User: Which surface of UPF0235 protein DCQ77_11960, from Betaproteobacteria, does this 79-residue minibinder cover?

Target: MQFEPEQARILLYVQPGASSSEIVGLHDGALKLRVAAAAVDGKANTMVCHLIADAFALPRRCVKITVGAKSRRKTIIITPLDGEAAQKLEEMGKRYDKSS

Starting binder: QSFREFFREMMELMREAFEEIKGGKGEEAREAVNKLEKALQNKMEKIIKEKGFDPEEARQLFNIFFQLFYIKVGSYLNQ

Predicted complex (target, then binder):
Amino acid sequence: MQFEPEQARILLYVQPGASSSEIVGLHDGALKLRVAAAAVDGKANTMVCHLIADAFALPRRCVKITVGAKSRRKTIIITPLDGEAAQKLEEMGKRYDKSS
Amino acid sequence: QSFREFFREMMELMREAFEEIKGGKGEEAREAVNKLEKALQNKMEKIIKEKGFDPEEARQLFNIFFQLFYIKVGSYLNQ
């Protein structure tokens, strides 16, 4: 296995025009996604980054498309978490409610 | 066979392993990483056997999850 300690590189295969956005599996090393937006506008790329970040419980700013912005086959990078991002990740897993 | 259920179980394993690392020191962190690697491999072997997942796809999914975990651990240990 190959790791880059400062970032992760993930291959995606993106199917646009779906009724909802979700991660649906793998194919040949690529994480297979469906997204609810047209493939050729910037909304699809934004949805891809948000879907990945939300699914892996990461801050959205940590996920960027670096290759294949206009292609179904995309490469994303995920950058290391800083202290602020790590705190937000923990808070996403639990809600604080002082009134209950 | 639900990919969504499998994905959630893998995420839970990562969360639990990271909690062990947050509670430990450098030596305990290395041990927790090794335990997670074994747990992920065992989960993959089980899903291949029970749900008929393709072994190559399961291995690729393992690589994705472990790579992300490695980033979280590195970020924590370098602060």
């Amino acid at each position: 296995m190959q790791f880059e300690p400062e970032q992760a590189r993930i291959l995606l295969y993106v199917q646009p025009g779906a009724s909802s956005s979700e991660i649906v599996g793998l194919h040949d090393g690529a994480l297979k996604l469906r997204v609810a937006a047209a493939a050729v506008d910037g909304k699809a790329n934004t949805m891809v980054c948000h879907l990945i970040a939300d699914a892996f419980a990461l801050p959205r700013r940590c996920v960027k498309i670096t290759v294949g912005a206009k292609s179904r086959r995309k490469t994303i990078i995920i950058t290391p978490l800083d202290g602020e991002a790590a705190q937000k990740l923990e808070e996403m897993g639990k809600r604080y409610d002082k009134s209950s | 066979q639900s990919f969504r259920e499998f994905f959630r179980e893998m995420m839970e394993l990562m969360r639990e392993a990271f909690e062990e690392i947050k509670g430990g020191k450098g030596e305990e962190a290395r041990e927790a990483v090794n335990k997670l690697e074994k747990a992920l491999q065992n989960k993959m072997e089980k899903i291949i056997k029970e749900k008929g997942f393709d072994p190559e796809e399961a291995r690729q999914l393992f690589n994705i999850f472990f790579q992300l975990f490695y980033i979280k651990v590195g970020s924590y240990l370098n602060q």

Reply: A largely hydrophobic patch formed by the target's strands around Ile10 and Ile23, a helix bearing Phe56, and nearby loops. The binder lays its first and third helices across it. All structures and binding effects here are computed, with no experimental measurements behind them. Each design changes the parent sequence, meaning the best binder so far, and replaces it only if predicted to be better.

User: The binder's Phe3, in helix 1, rests on the target's Ile23, Val24 and Gly25, while its loop residue Gln79 has no steady contact. Would tyrosine in place of Phe3, with lysine in place of Gln79, be a step backward?

Reply: Yes, predicted binding worsens. Tyr3 keeps Val24 and Gly25 but loses Ile23, and Lys79 only grazes the target's Glu84. The hydroxyl may suit this nonpolar spot poorly, but the two changes cannot be separated.

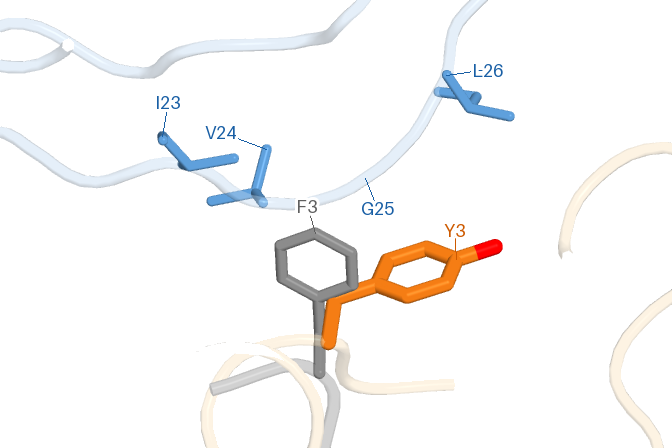
Tyrosine in place of Phe3 beside Ile23 to Leu26, with the old side chain gray, the new one orange and target residues blue. Dashes in these pictures mark polar contacts in a single prediction; the text follows the consensus of the predictions, so the two can differ.

User: The binder's Phe65, in helix 3, touches the target's Phe56. Does valine in place of Phe3, with leucine in place of Phe65, enhance binding?

Reply: No, it reduces predicted binding. Leu65 still meets Phe56, whereas Val3 reaches only the target's Gly25. Lost hydrophobic coverage is a plausible cause, though either change could contribute.

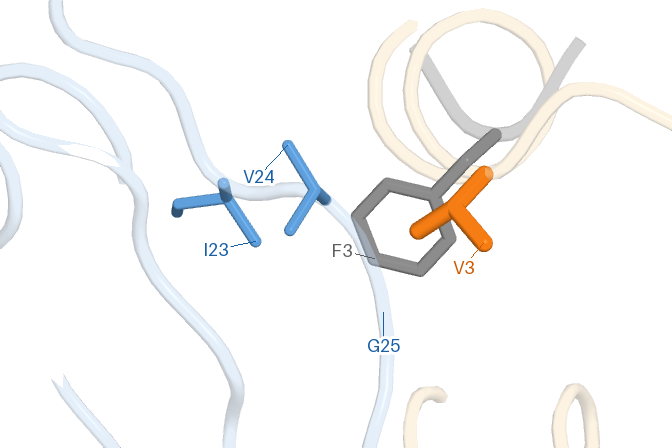
Valine in place of Phe3, with the target's Ile23, Val24 and Gly25.

User: Would isoleucine in place of Phe3, on its own, be expected to raise or lower binding?

Reply: Lower it, most likely. The model cannot place this binder with confidence, so there are no reliable contacts to interpret. A branched side chain may be a poor substitute for a flat ring.

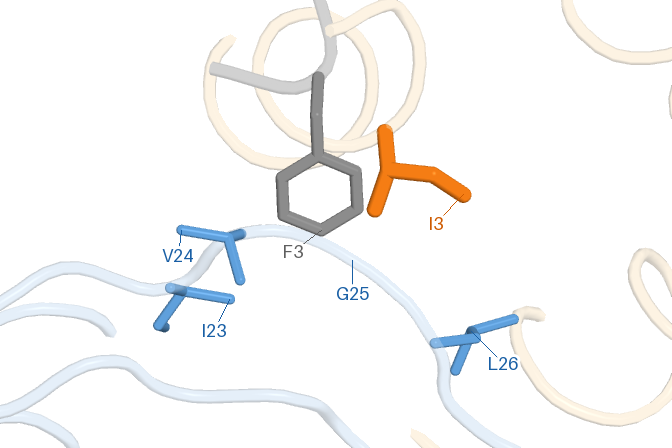
Isoleucine in place of Phe3, with the target's Ile23 to Leu26.

User: Gln1, at the binder's tip, has no steady target contact. Would serine in place of Gln1 be a step backward?

Reply: No, a predicted step forward, and Ser1 joins the parent sequence. It just brushes the target's Glu22, too little to explain the gain.

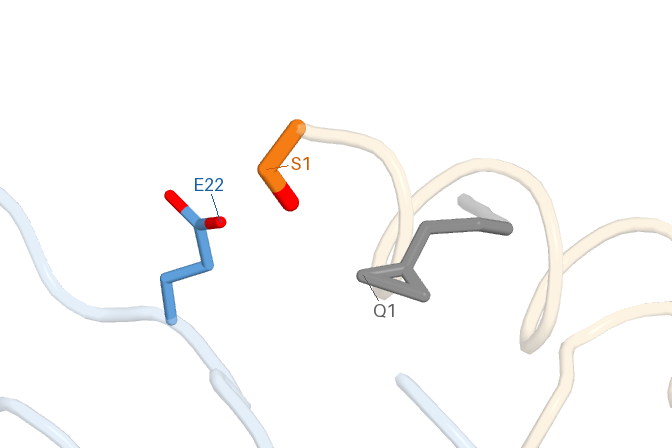
Serine in place of Gln1 near the target's Glu22, with the old binder overlaid on the new pose.

User: The binder's Lys25 sits in a loop with no lasting hold on the target. Does arginine in place of Lys25 enhance binding?

Reply: No, computed binding falls. Arg25 makes no steady contact either. Helix 3 gains some contacts and loses others, including a hydrogen bond from its Lys72 to the backbone of the target's Ala57, but the link to this change is unclear.

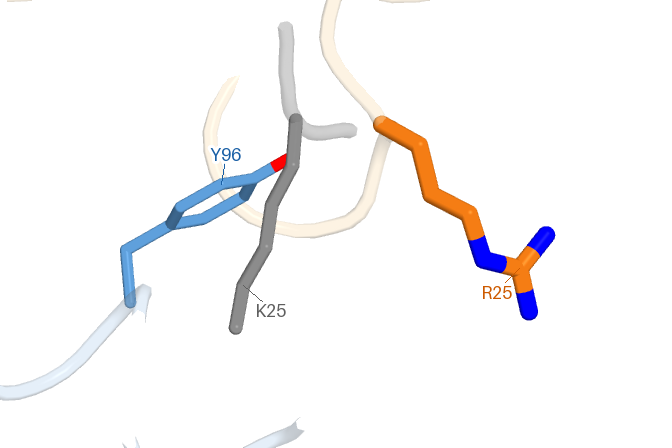
Arginine in place of Lys25, with the target's Tyr96.

User: Phe3 still covers the target's Ile23 to Gly25. Would tyrosine in place of Phe3, alone this time, be expected to raise or lower binding?

Reply: Lower it, most likely, and by a lot. Tyr3 again misses Ile23, the pose shifts, and the binder's Phe7 loses the target's Phe56. This suggests there is no comfortable room for the hydroxyl.

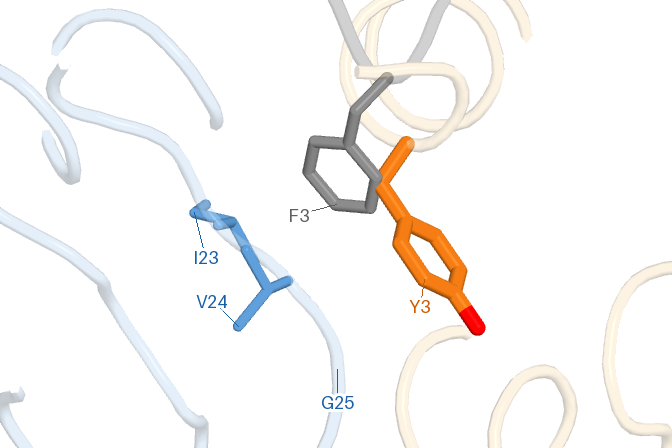
Tyrosine in place of Phe3 by the target's Ile23, Val24 and Gly25, with the old binder overlaid on the new pose.

User: Lys72, in helix 3, hydrogen-bonds to the backbone of the target's Phe56 and Ala57 and leans on Leu58. The binder's Gln79 now grazes the target's Gly83. Would arginine in place of Lys72, with methionine in place of Gln79, be a step backward?

Reply: Yes, modelled binding worsens. Arg72 merely skims Ala57, and Met79 has no steady partner. Lysine's compact amine may fit the backbone oxygens at the end of the target's helix better, though the pairing leaves the cause uncertain.

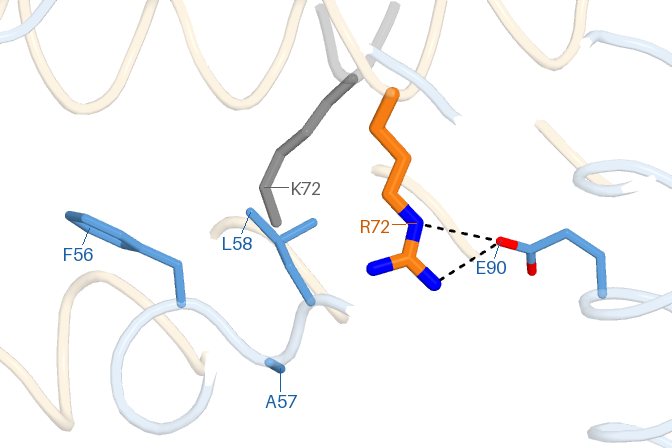
Arginine in place of Lys72, with the target's Phe56, Ala57, Leu58 and Glu90.

User: The binder's Glu37, in helix 2, makes no steady target contact. Does aspartate in place of Glu37 enhance binding?

Reply: No, it reduces predicted binding. Asp37 also stays clear of the target, and contacts along helix 3 shuffle a little. Aspartate is less favorable in helices, so the effect may come through the binder's own fold.

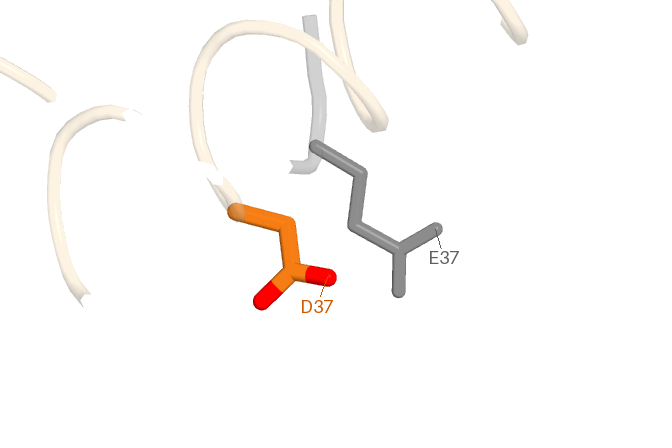
Aspartate in place of Glu37, with no target residue close enough to draw.

User: In helix 3, Gln60 touches the target's Gly29, and Gly74 has no steady contact. Would threonine in place of Gln60, with arginine in place of Gly74, be expected to raise or lower binding?

Reply: Raise it, most likely, and both enter the parent sequence. Thr60 only brushes the target's Leu26 and Gly29. Arg74 hydrogen-bonds to the backbone of the target's Glu4 and Pro5 and lies against Glu6 and Pro80, while the binder's Asn78 picks up the target's Leu81 and Asp82. A long, positive side chain plausibly suits this acidic loop, but neither change is isolated.

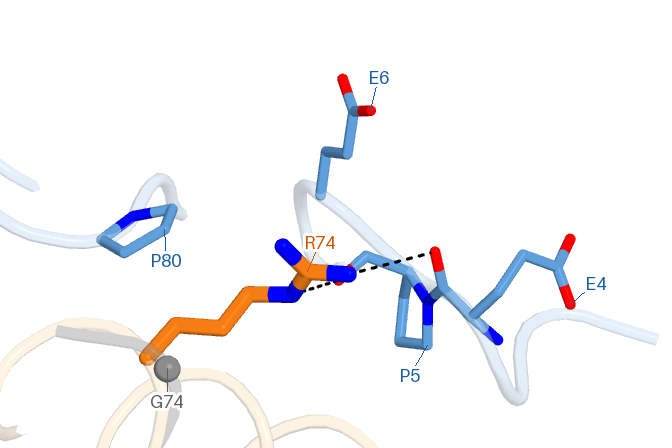
Arginine in place of Gly74, with the target's Glu4, Pro5, Glu6 and Pro80.

User: Would alanine in place of Phe3, the ring over the target's Ile23 to Gly25, be a step backward?

Reply: Yes, predicted binding worsens sharply. Ala3 scarcely reaches Val24 and Gly25. The binder's Phe7 also loses the target's Ala55, and two hydrogen bonds from helix 3 disappear, so the ring may help seat the whole binder.

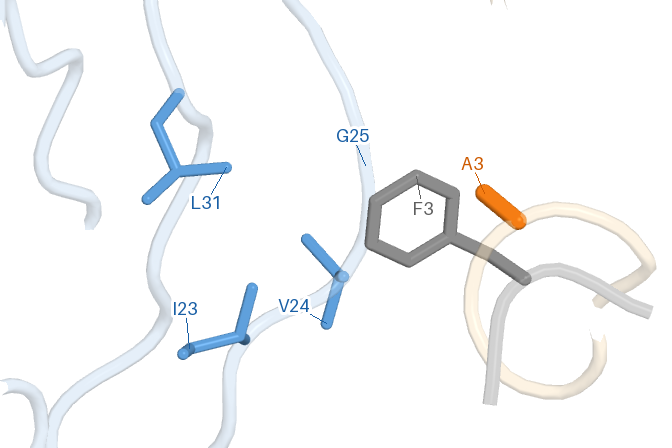
Alanine in place of Phe3, with the target's Ile23, Val24, Gly25 and Leu31.

User: The binder's Arg74 spans the target's Glu4 to Glu6 and Pro80. Does histidine in place of Arg74 enhance binding?

Reply: No, computed binding drops. His74 keeps only Pro80, and the binder's Ser75 and Asn78 lose hydrogen bonds to the backbone of the target's Leu81. Histidine, shorter and mostly neutral, seems unable to engage the acidic loop.

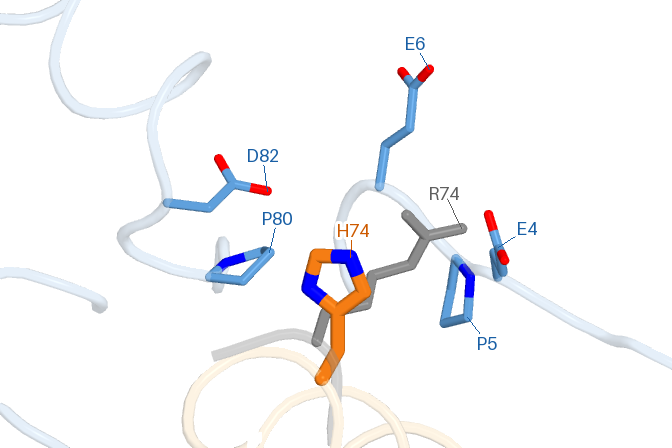
Histidine in place of Arg74, with the target's Glu4, Pro5, Glu6, Pro80 and Asp82.

User: Would lysine in place of Phe3, on that same Ile23 to Gly25 stretch of the target, be expected to raise or lower binding?

Reply: Lower it, most likely, and steeply. Lys3 only skims the target's Val24 and Leu26, the binder's Phe7 loses the target's Ala55 and Phe56, and the binder's Arg4 ends up near the target's like-charged Arg34. A flexible, charged chain probably cannot replace the ring's nonpolar face.

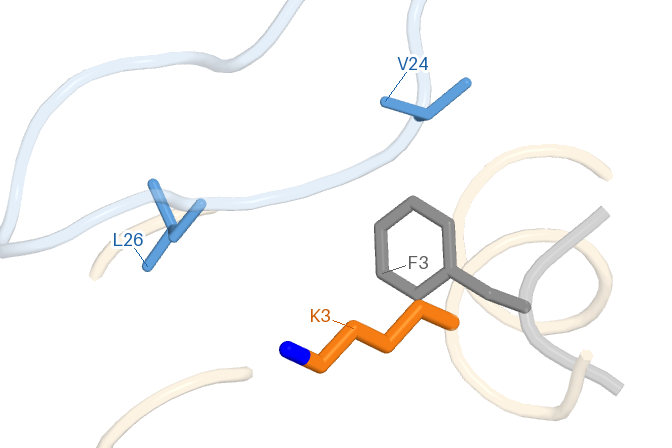
Lysine in place of Phe3, with the target's Val24 and Leu26.

User: In the parent sequence, Leu68 of helix 3 touches the target's Phe56. Would isoleucine in place of Leu68 be a step backward?

Reply: No, a predicted step forward, so Ile68 is kept. It meets both Phe56 and the target's Ile10, although the binder's Asn78 loses the target's Asp82. Branching closer to the backbone may fill this hydrophobic spot more snugly.

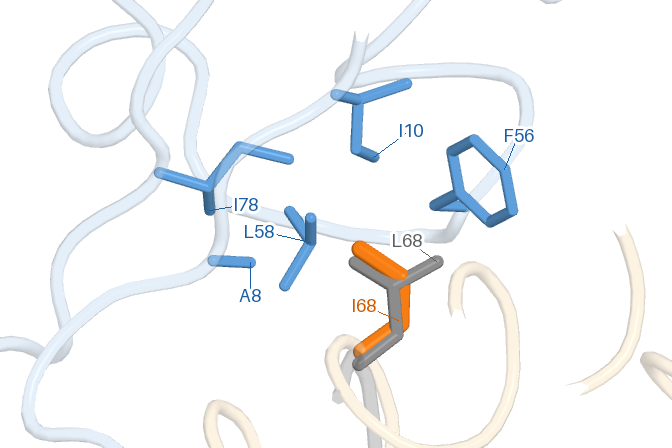
Isoleucine in place of Leu68, with the target's Ala8, Ile10, Phe56, Leu58 and Ile78.

User: Lys22, in helix 1, has no steady target partner. Does arginine in place of Lys22 enhance binding?

Reply: No, predicted binding is essentially unaltered, and the parent keeps lysine. Arg22 preserves the charge and finds no steady partner either. A salt bridge appears between the binder's Arg74 and the target's Glu4, without evident benefit.

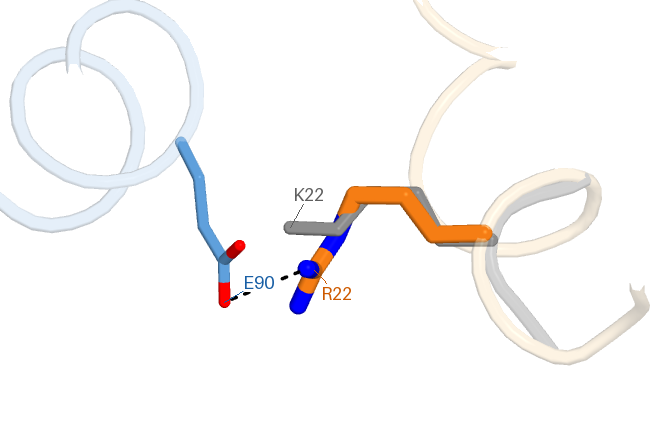
Arginine in place of Lys22, with the target's Glu90.

User: Ser75, in helix 3, hydrogen-bonds to the backbone of the target's Leu81. Would alanine in place of Ser75 be expected to raise or lower binding?

Reply: Neither; it would likely leave binding about the same, so serine stays. Ala75 lightly touches the target's Pro80 and Leu81, and both that hydrogen bond and the one from the binder's Asn78 vanish. They may be worth little, or alanine's liking for helices may compensate.

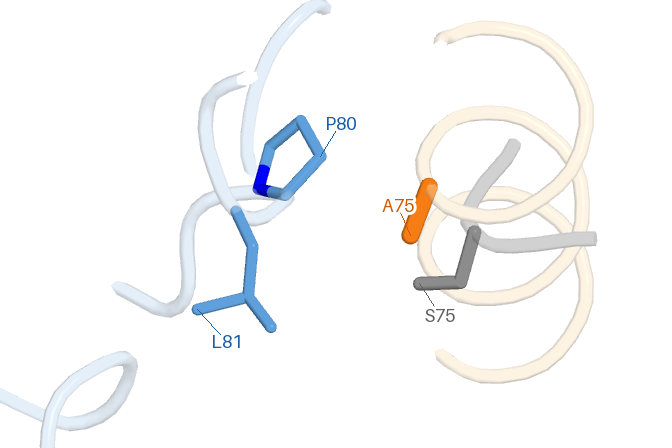
Alanine in place of Ser75, with the target's Pro80 and Leu81.

User: The binder's Arg74 now lies against the target's Glu6 and Pro80. Would leucine in place of Arg74 be a step backward?

Reply: Yes, a large one in the predictions. Leu74 retains only Pro80, and the binder's Ile64 loses the target's Phe56. As with histidine, touching the proline seems insufficient without the reach and charge to meet the acidic loop.

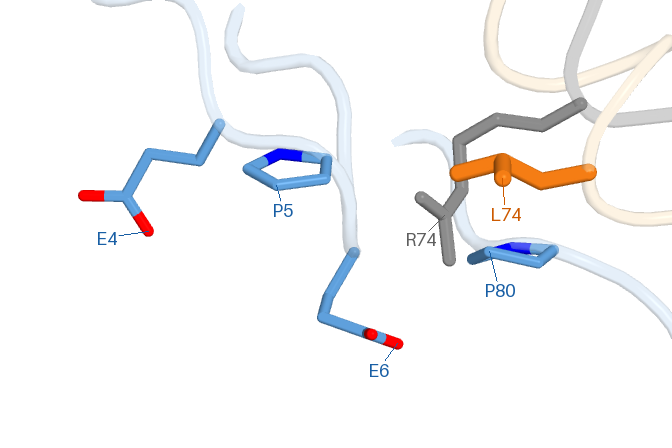
Leucine in place of Arg74, with the target's Glu4, Pro5, Glu6 and Pro80.

User: Does leucine in place of Phe3, over the target's Ile23 to Gly25, enhance binding?

Reply: No, it greatly reduces predicted binding. Leu3 holds only Gly25, and the binder's Phe7 slips off the target's Ala55. Hydrophobicity alone appears inadequate, since only phenylalanine is seen to span all three strand residues.

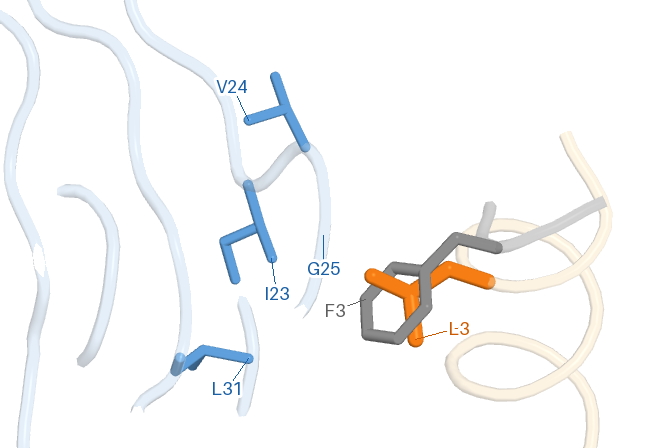
Leucine in place of Phe3, with the target's Ile23, Val24, Gly25 and Leu31.

User: Leu61, in helix 3, rests on the target's Leu26. Would isoleucine in place of Leu61 be expected to raise or lower binding?

Reply: Lower it, most likely, and substantially. Ile61 still touches Leu26, while farther along the helix Ile68 gains the target's Ile78, Ile71 loses it, and Asn78 drops its bond to the target's Leu81. The new branching may nudge the helix, but the contacts do not explain so large a loss.

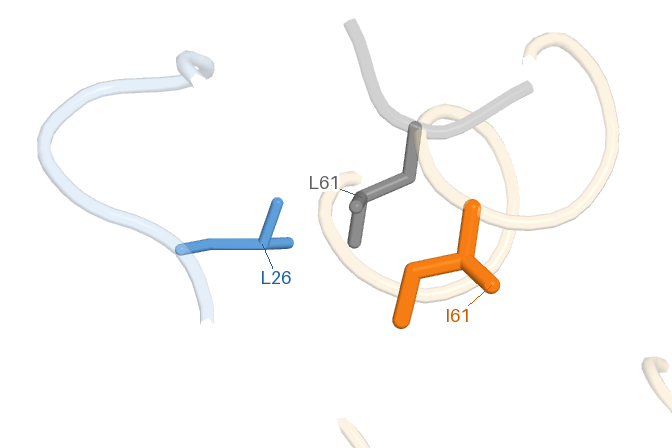
Isoleucine in place of Leu61, with the target's Leu26.

User: Which design comes out best, and what does this target want?

Reply: The one carrying Ser1, Thr60, Ile68 and Arg74. It has a confidently modelled interface and is predicted to bind far better than the starting binder: SSFREFFREMMELMREAFEEIKGGKGEEAREAVNKLEKALQNKMEKIIKEKGFDPEEARTLFNIFFQIFYIKVRSYLNQ

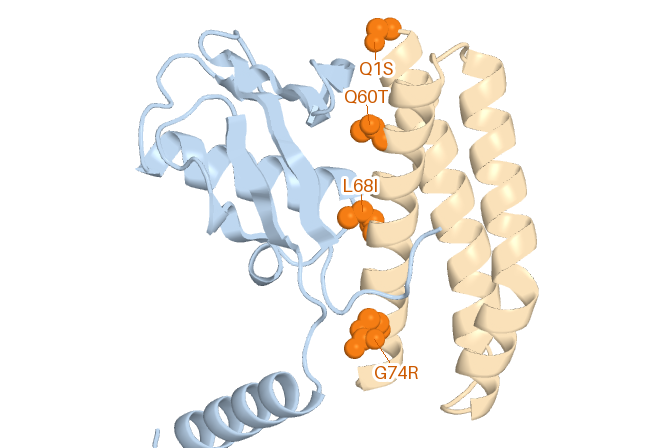
The final complex, with the target pale blue, the binder pale orange and side chains that differ from the start as orange spheres.

The predictions favor phenylalanine at binder position 3, across the target's Ile23 to Gly25. The binder's Phe7, Met11, Ile64, Phe65 and Ile68 form a hydrophobic cluster around the target's Phe56, with Ile71 extending the cover toward Pro80. Shape matters, with isoleucine preferred at binder position 68 but leucine at 61.

Around the edge, they favor arginine at binder position 74 beside the target's acidic loop and, less certainly, lysine at 72 against the backbone of the target's Phe56 and Ala57. The binder's Arg4 pairs with the target's Glu22, and its Gln67 bonds to the backbone of the target's Arg9, though neither is varied. Binder positions 22 and 75 tolerate conservative changes. The predictions argue against smaller, charged or hydroxyl-bearing replacements for the binder's Phe3, against shorter, neutral ones for Arg74, and against assuming that a change away from the interface is harmless.